The target is bacterial single-stranded DNA-binding protein.

Target sequence: MNELFLSGTILTLVKTPTTGDTSHVVCQLRHSHRNRQQQVMHETYTVHAWNRLAGWAVQTLKPGARVYVKGYLTQKLRGDVVMTEVTAAQFFVQPHAVVDAENQLAS

Starting binder: DDDEDQEAAVAFFFMRLSDYVDEPDRKEKAEKIFKEEAEKLKENGRSTKKLEKFYDKYRKYYGDEIKKYLRKNKGGGIDLEELLKLIERLEKKQ

Co-folded model of the target and the binder:
């Protein structure tokens, strides 16, 4: 079984060049959690979407949007490095509060 | 926290439900998914109220319209704002 669920905030979303009728987007998703010391930790995941889901994502997902992802892990060769990234099978989005976008600038 | 966990449960309920939108046993699957997500909340000491409200609306009043939305968006994503606008529109007809 290769299935995962993630939540986070969209940092970036970019359409990529493709051939034929294929559509593809890549987004950076920030996941935040608290450690045992109550410090907020951030992790960034690369998430791919294809075809109809990619088209929906371009029209719907904006930086700062809070999203939930149902997907699976895929490996990609980037130069000499094998990267493990997420391929989305489904998104669930809700409008993001303005305050989160302002907090991103602290980094 | 409690609000974030409840929102996640609602999101996962609809994302999981979308896999069964055309299945003849979709109502049985919806109940099973609801119970599983509710149990996860209870095990973590969280309220189930948001999830229960959405499931009750799905089951009693808006199941066919939500099914139609999920089918139309098959292969696409789920937008909470679109779902809430749909529910609001249906409630005005009462």
């Amino acid at each position: 079984m290769n299935e995962l669920f993630l939540s986070g905030t969209i940092l970036t979303l970019v359409k990529t060049p493709t051939t034929g009728d294929t559509s593809h987007v890549v987004c950076q998703l920030r996941h935040s959690h608290r450690n045992r010391q109550q410090q907020v930790m951030h992790e960034t995941y690369t998430v791919h979407a294809w075809n109809r889901l990619a088209g929906w994502a371009v029209q719907t997902l904006k930086p700062g949007a809070r999203v939930y992802v149902k997907g699976y892990l895929t490996q990609k060769l980037r130069g000499d490095v094998v990267m493990t990234e997420v391929t989305a099978a489904q998104f669930f989005v809700q409008p993001h509060a303005v305050v989160d976008a302002e907090n991103q600038l602290a980094s | 926290d409690d609000d974030e966990d409840q929102e996640a449960a609602v999101a996962f309920f609809f994302m999981r439900l979308s896999d069964y939108v055309d299945e003849p046993d979709r109502k049985e699957k919806a109940e099973k998914i609801f119970k599983e997500e509710a149990e996860k909340l209870k095990e973590n000491g969280r309220s189930t109220k948001k999830l229960e409200k959405f499931y009750d609306k799905y089951r009693k009043y808006y199941g066919d319209e939500i099914k139609k939305y999920l089918r139309k968006n098959k292969g696409g994503g789920i937008d909470l704002e679109e779902l809430l606008k749909l529910i609001e529109r249906l409630e005005k007809k009462q």

All structures and binding outcomes here are computed predictions, not measurements.

Q: In the binder's first helix, F14 rests on target F92 and R16 on target F5. What do F14M and R16K do?

A: They are predicted to impair binding, so the starting design remains the parent. Both new side chains keep their partners, but binder G75 and G76 lose backbone hydrogen bonds to target L53 and Q90, which may outweigh new packing elsewhere.

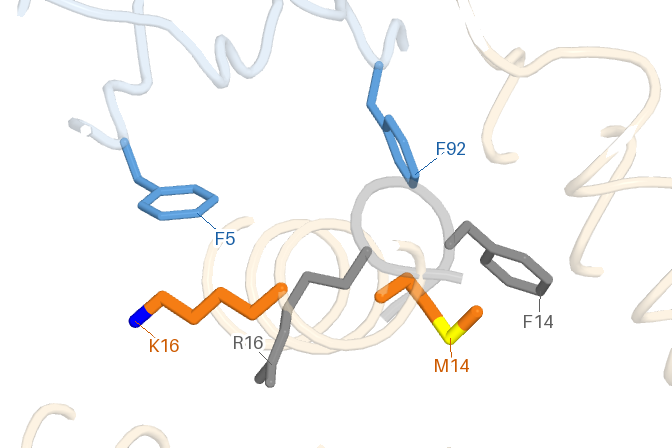
F14M and R16K beside target F5 and F92, with old side chains gray, new ones orange and target residues blue. Each close-up shows one of several predicted models, with close polar atoms joined by dashes; the discussion ignores those that don't recur across predictions.

Q: In the binder's strand, G77 grazes target W56 and its neighbors, while I78 packs against target Q90 and F92 and pairs with the backbone of F91 and V93. How does the G77S/I78F mutant fare?

A: Predicted binding is greatly reduced, and the parent stays. No reliable pose emerges; perhaps the paired strand cannot accommodate the added bulk.

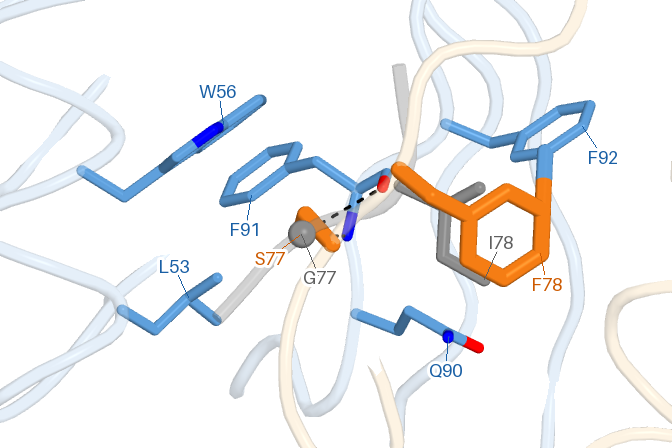
G77S and I78F with target W56, Q90, F91 and F92.

Q: Binder A11 touches target Y68 and F92, while binder L80 touches F92 and Q94 and bonds to the V93 backbone. What follows from A11W and L80H?

A: The pair is predicted to be highly deleterious and is dropped. The complex cannot be modelled with confidence. Tryptophan's size or histidine's polarity could disrupt packing around target F92.

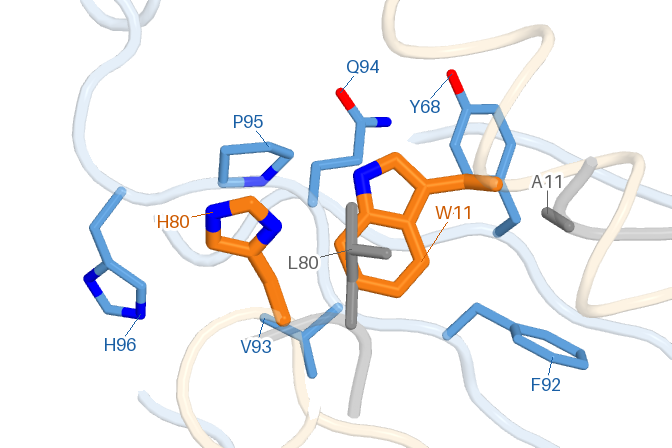
A11W and L80H near target Y68, F92 and V93.

Q: Binder S18 hydrogen-bonds to target Q90, and binder L80 lies against F92 and Q94. What about S18F with L80F?

A: This mutant is inferior by the score and is set aside. Binder F18 cannot form serine's hydrogen bond and only brushes Q90, while F80 keeps target F92 and V93 but loses Q94. Either loss could matter.

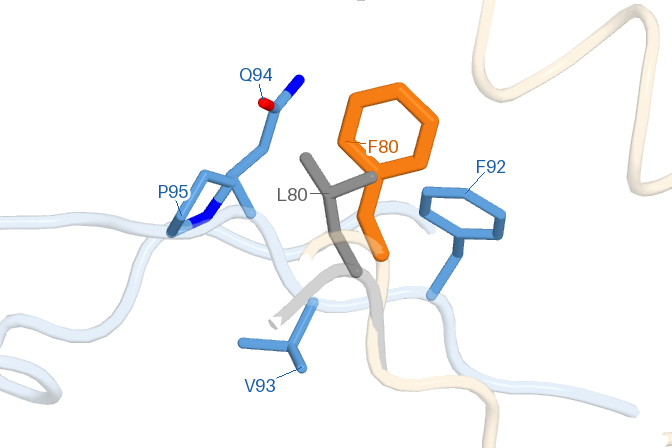
L80F beside target F92, V93, Q94 and P95.

Q: Binder K68, in the third helix, has no stable target contact, and strand residue D79 lies on target V93. What is the effect of K68E and D79M?

A: They are predicted to improve binding, and this mutant becomes the parent. Binder M79 reaches target T60 as well as V93, while E68 finds no partner. Methionine plausibly suits these methyl-bearing residues better than a charged aspartate, though neither substitution is tested alone.

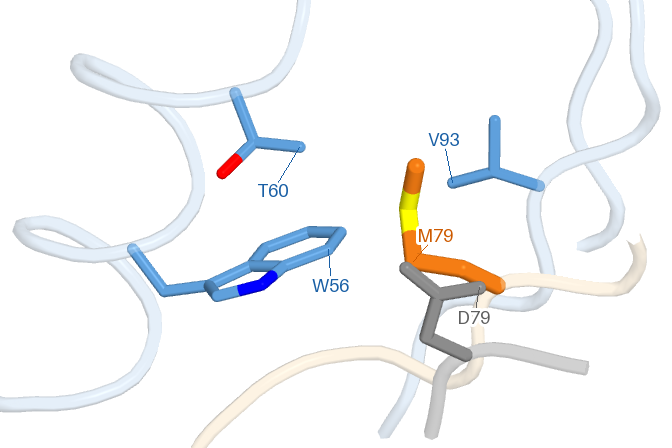
D79M with target W56, T60 and V93.

Q: In this parent, A11 meets target Y68 and F92, and L80 meets target F92 and P95. How do A11V and L80F compare?

A: They are predicted to be very harmful, and neither is kept. Both positions retain their partners, although binder I78 loses target Q90. The contacts hardly explain so large an effect; crowding around F92 is one possibility.

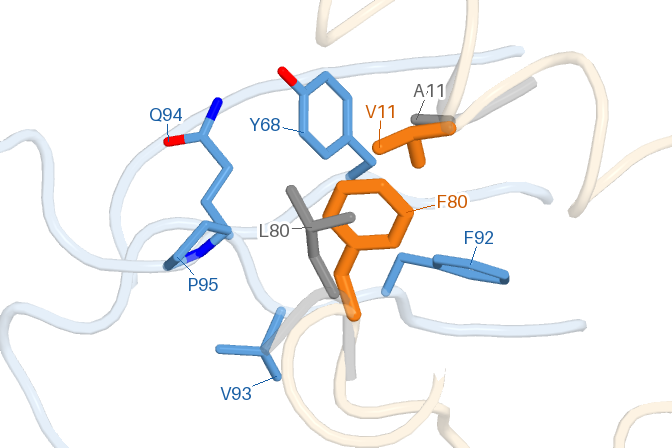
A11V and L80F near target Y68, F92 and P95.

Q: Binder K53, in the third helix, forms a salt bridge with target E102 and touches L105. Binder L84, in the fourth, touches target Q104. What happens with K53I and L84E?

A: Predicted binding is reduced, so the parent stands. Binder I53 has no lasting contact, and E84 merely skims target P95. Losing the charge pair and packing probably loosens the hold on the target's C-terminal tail.

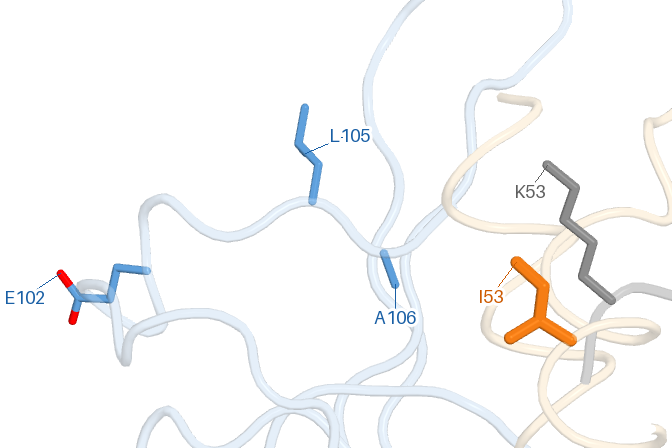
K53I with target E102, L105 and A106.

Q: Binder loop residue G76 makes a backbone hydrogen bond to target Q90, and binder M79 covers T60 and V93. What do G76W and M79L bring?

A: They are predicted to impair binding severely and are discarded. Binder W76 packs against target R52 and W56, but neighboring G75 loses its bond to target L53, and L79 no longer reaches T60. The bulky ring may strain the loop, while leucine lacks methionine's length.

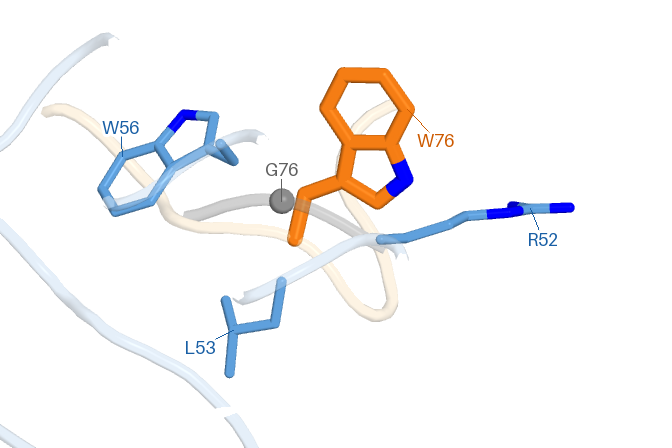
G76W beside target R52, L53 and W56.

Q: In the binder's third helix, F54 contacts target A101 and L105, and K57 packs against L105 and bonds to its backbone. How does F54M/K57Q perform?

A: It is far inferior by the score, leaving the parent in place. Neither new residue holds a steady contact, and binder A11, M15 and I78 lose some packing too. Contact with the tail may help seat the wider interface.

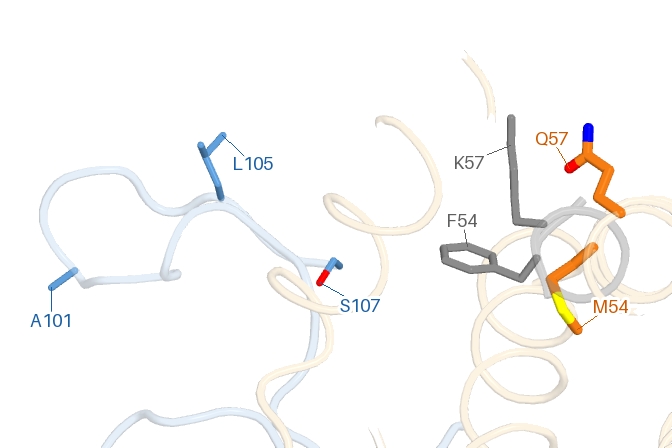
F54M and K57Q with target A101, L105 and S107.

Q: Binder G75 bonds backbone to backbone with target L53, and G77 lightly touches target L53, W56, Q90 and F91. What results from G75D and G77D?

A: Predicted binding is sharply reduced, and the mutant is dropped. Binder D77 gains a salt bridge to target R52 and packing on W56, but D75 loses the backbone bond and the binder shifts. Glycine's small size or flexibility may be needed at one or both sites.

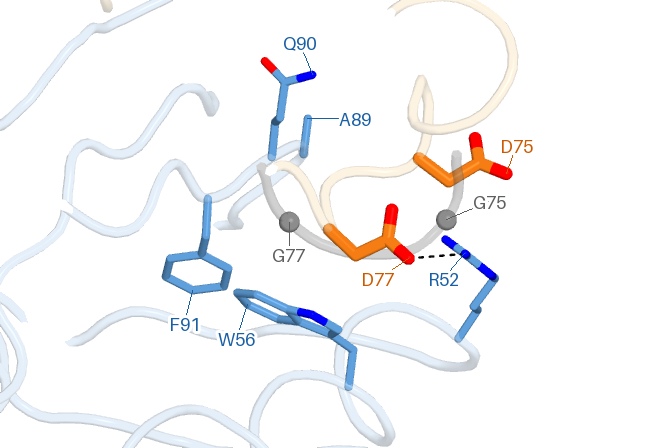
G75D and G77D near target R52, W56 and Q90.

Q: Binder F12 and M15 both touch target F5 and Y68, and M15 also reaches K70, Q90 and F92. What is expected of F12Y and M15A?

A: The combination is predicted to be strongly deleterious and is not retained. The binder repositions, with Y12 losing target Y68 and A15 packing only against F5 and F92. Alanine probably leaves a central space underfilled, though the added tyrosine hydroxyl may contribute.

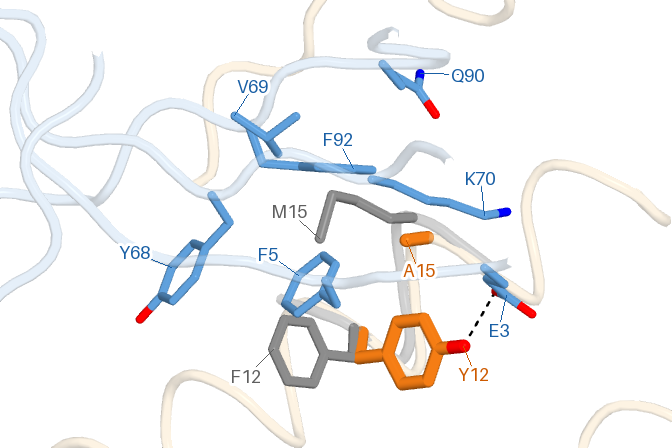
F12Y and M15A with target F5, Y68, K70, Q90 and F92.

Q: Neither D56 nor K67, in the binder's third helix, steadily contacts the target. Where do D56N and K67N leave the design?

A: Predicted binding is improved, making this the parent. Neither asparagine engages the target, so the contacts offer no explanation.

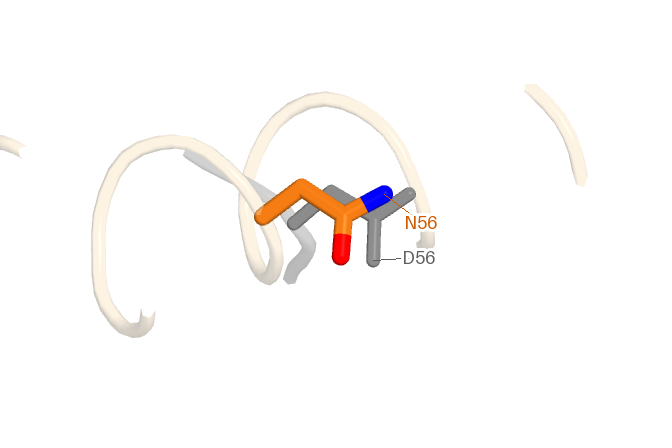
D56N, with no target residue close enough to draw.

Q: Binder E7 grazes target Y68 and Q94 from the first helix, while binder K49 has no regular partner. What do E7T and K49R change?

A: They are predicted to be about neutral, and the parent is kept. Binder T7 packs against Y68, and R49 brushes target N103. These peripheral contacts may simply add little.

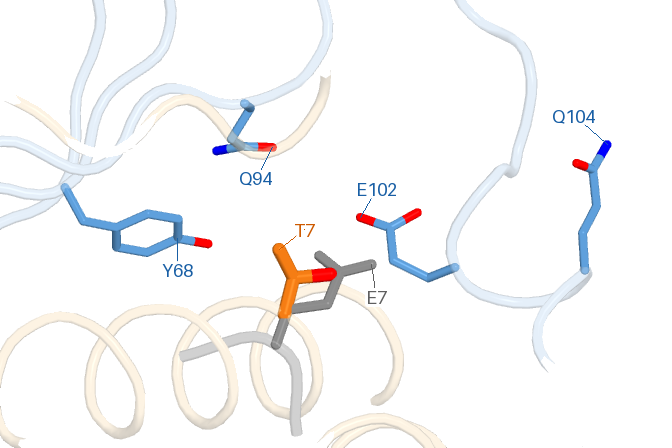
E7T near target Y68, Q94, E102 and Q104.

Q: Binder M15 sits among target F5, Y68, K70, Q90 and F92, and the binder's G76 backbone bonds to Q90. How does the M15L/G76V mutant fare?

A: It is predicted to be beneficial and becomes the parent. L15 preserves methionine's contacts, while V76 keeps the Q90 bond and adds packing against target R52 and W56. Binder E7 gains a salt bridge to target R66, and backbone hydrogen bonds appear at binder K72 and N73 as those at A8 and G75 disappear. Valine may add nonpolar contact without tryptophan's bulk, but the two substitutions cannot be judged separately.

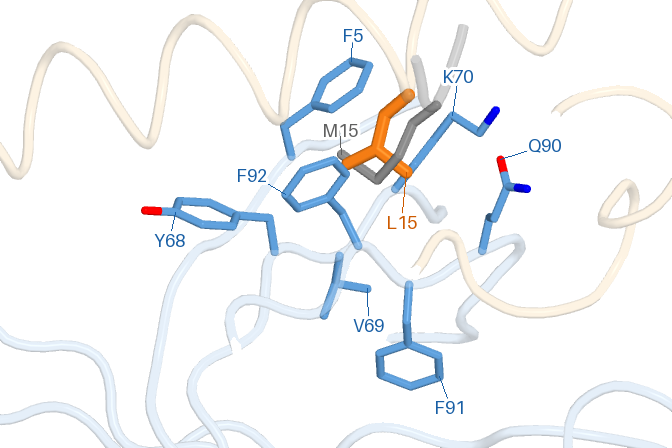
M15L among target F5, Y68, K70, Q90 and F92.

Q: Binder L80 rests on target F92 and bonds to the V93 backbone, while binder E81 just reaches P95. What about L80V and E81N?

A: These are predicted to be harmful and are left out. Both new residues pack against target P95, and V80 adds Q94, but the salt bridge to target R66 and binder L15's contact with F5 vanish. The shorter valine may alter how the binder sits.

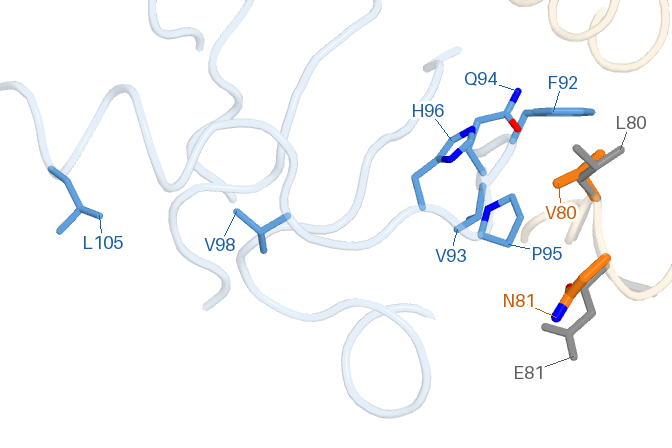
L80V and E81N beside target F92, V93, Q94 and P95.

Q: Binder F12 lies against target F5 and Y68, and binder K50 has no stable contact. What is the effect of F12M and K50R?

A: Predicted binding is essentially unchanged, so the parent stays. M12 keeps target F5 but loses Y68, while R50 forms a salt bridge with target E102. The loss and gain may offset each other.

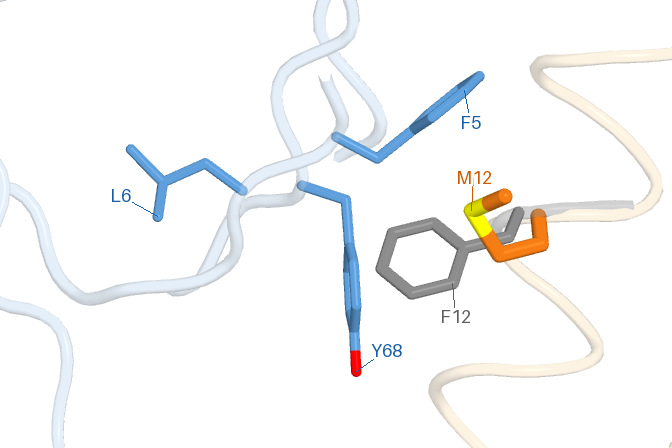
F12M with target F5, L6 and Y68.

The best design carries M15L, D56N, K67N, K68E, G76V and D79M. Its interface is confidently modelled, and its predicted binding is greatly improved over the start.

Final binder: DDDEDQEAAVAFFFLRLSDYVDEPDRKEKAEKIFKEEAEKLKENGRSTKKLEKFYNKYRKYYGDEINEYLRKNKGVGIMLEELLKLIERLEKKQ

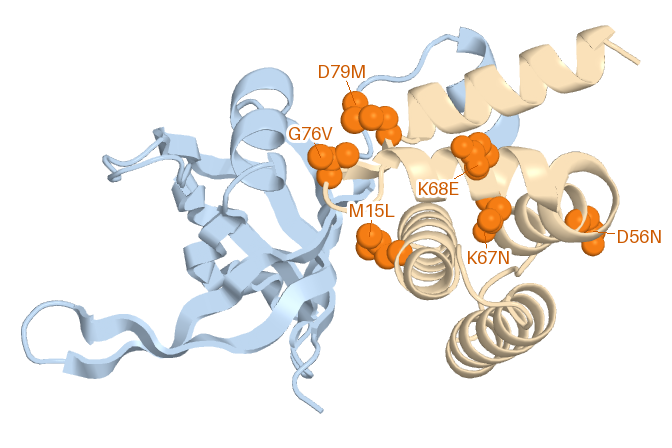
The final complex, with the target pale blue, the binder pale orange and side chains that differ from the start as orange spheres.

The predictions favor a binder that covers target F5, Y68 and F92 with a nonpolar helix face and pairs with the backbone of F91 and V93 through binder I78 and L80. On the binder's helix, they favor small alanine at 11, phenylalanine or perhaps methionine at 12, and leucine or methionine at 15, flanked by acidic E7 and D19 facing target R66 and K70. Around its strand, they favor valine at 76 against target R52 and W56, methionine at 79 against T60 and V93, and leucine at 80 against F92.

Because substitutions come in pairs, the cautions are tentative. The predictions disfavor enlarging binder positions 11 or 78, shrinking 15 to alanine, placing tryptophan at 76, replacing G75, G77 or L80, and giving up the contacts that binder K53, F54 and K57 can make with the target's tail.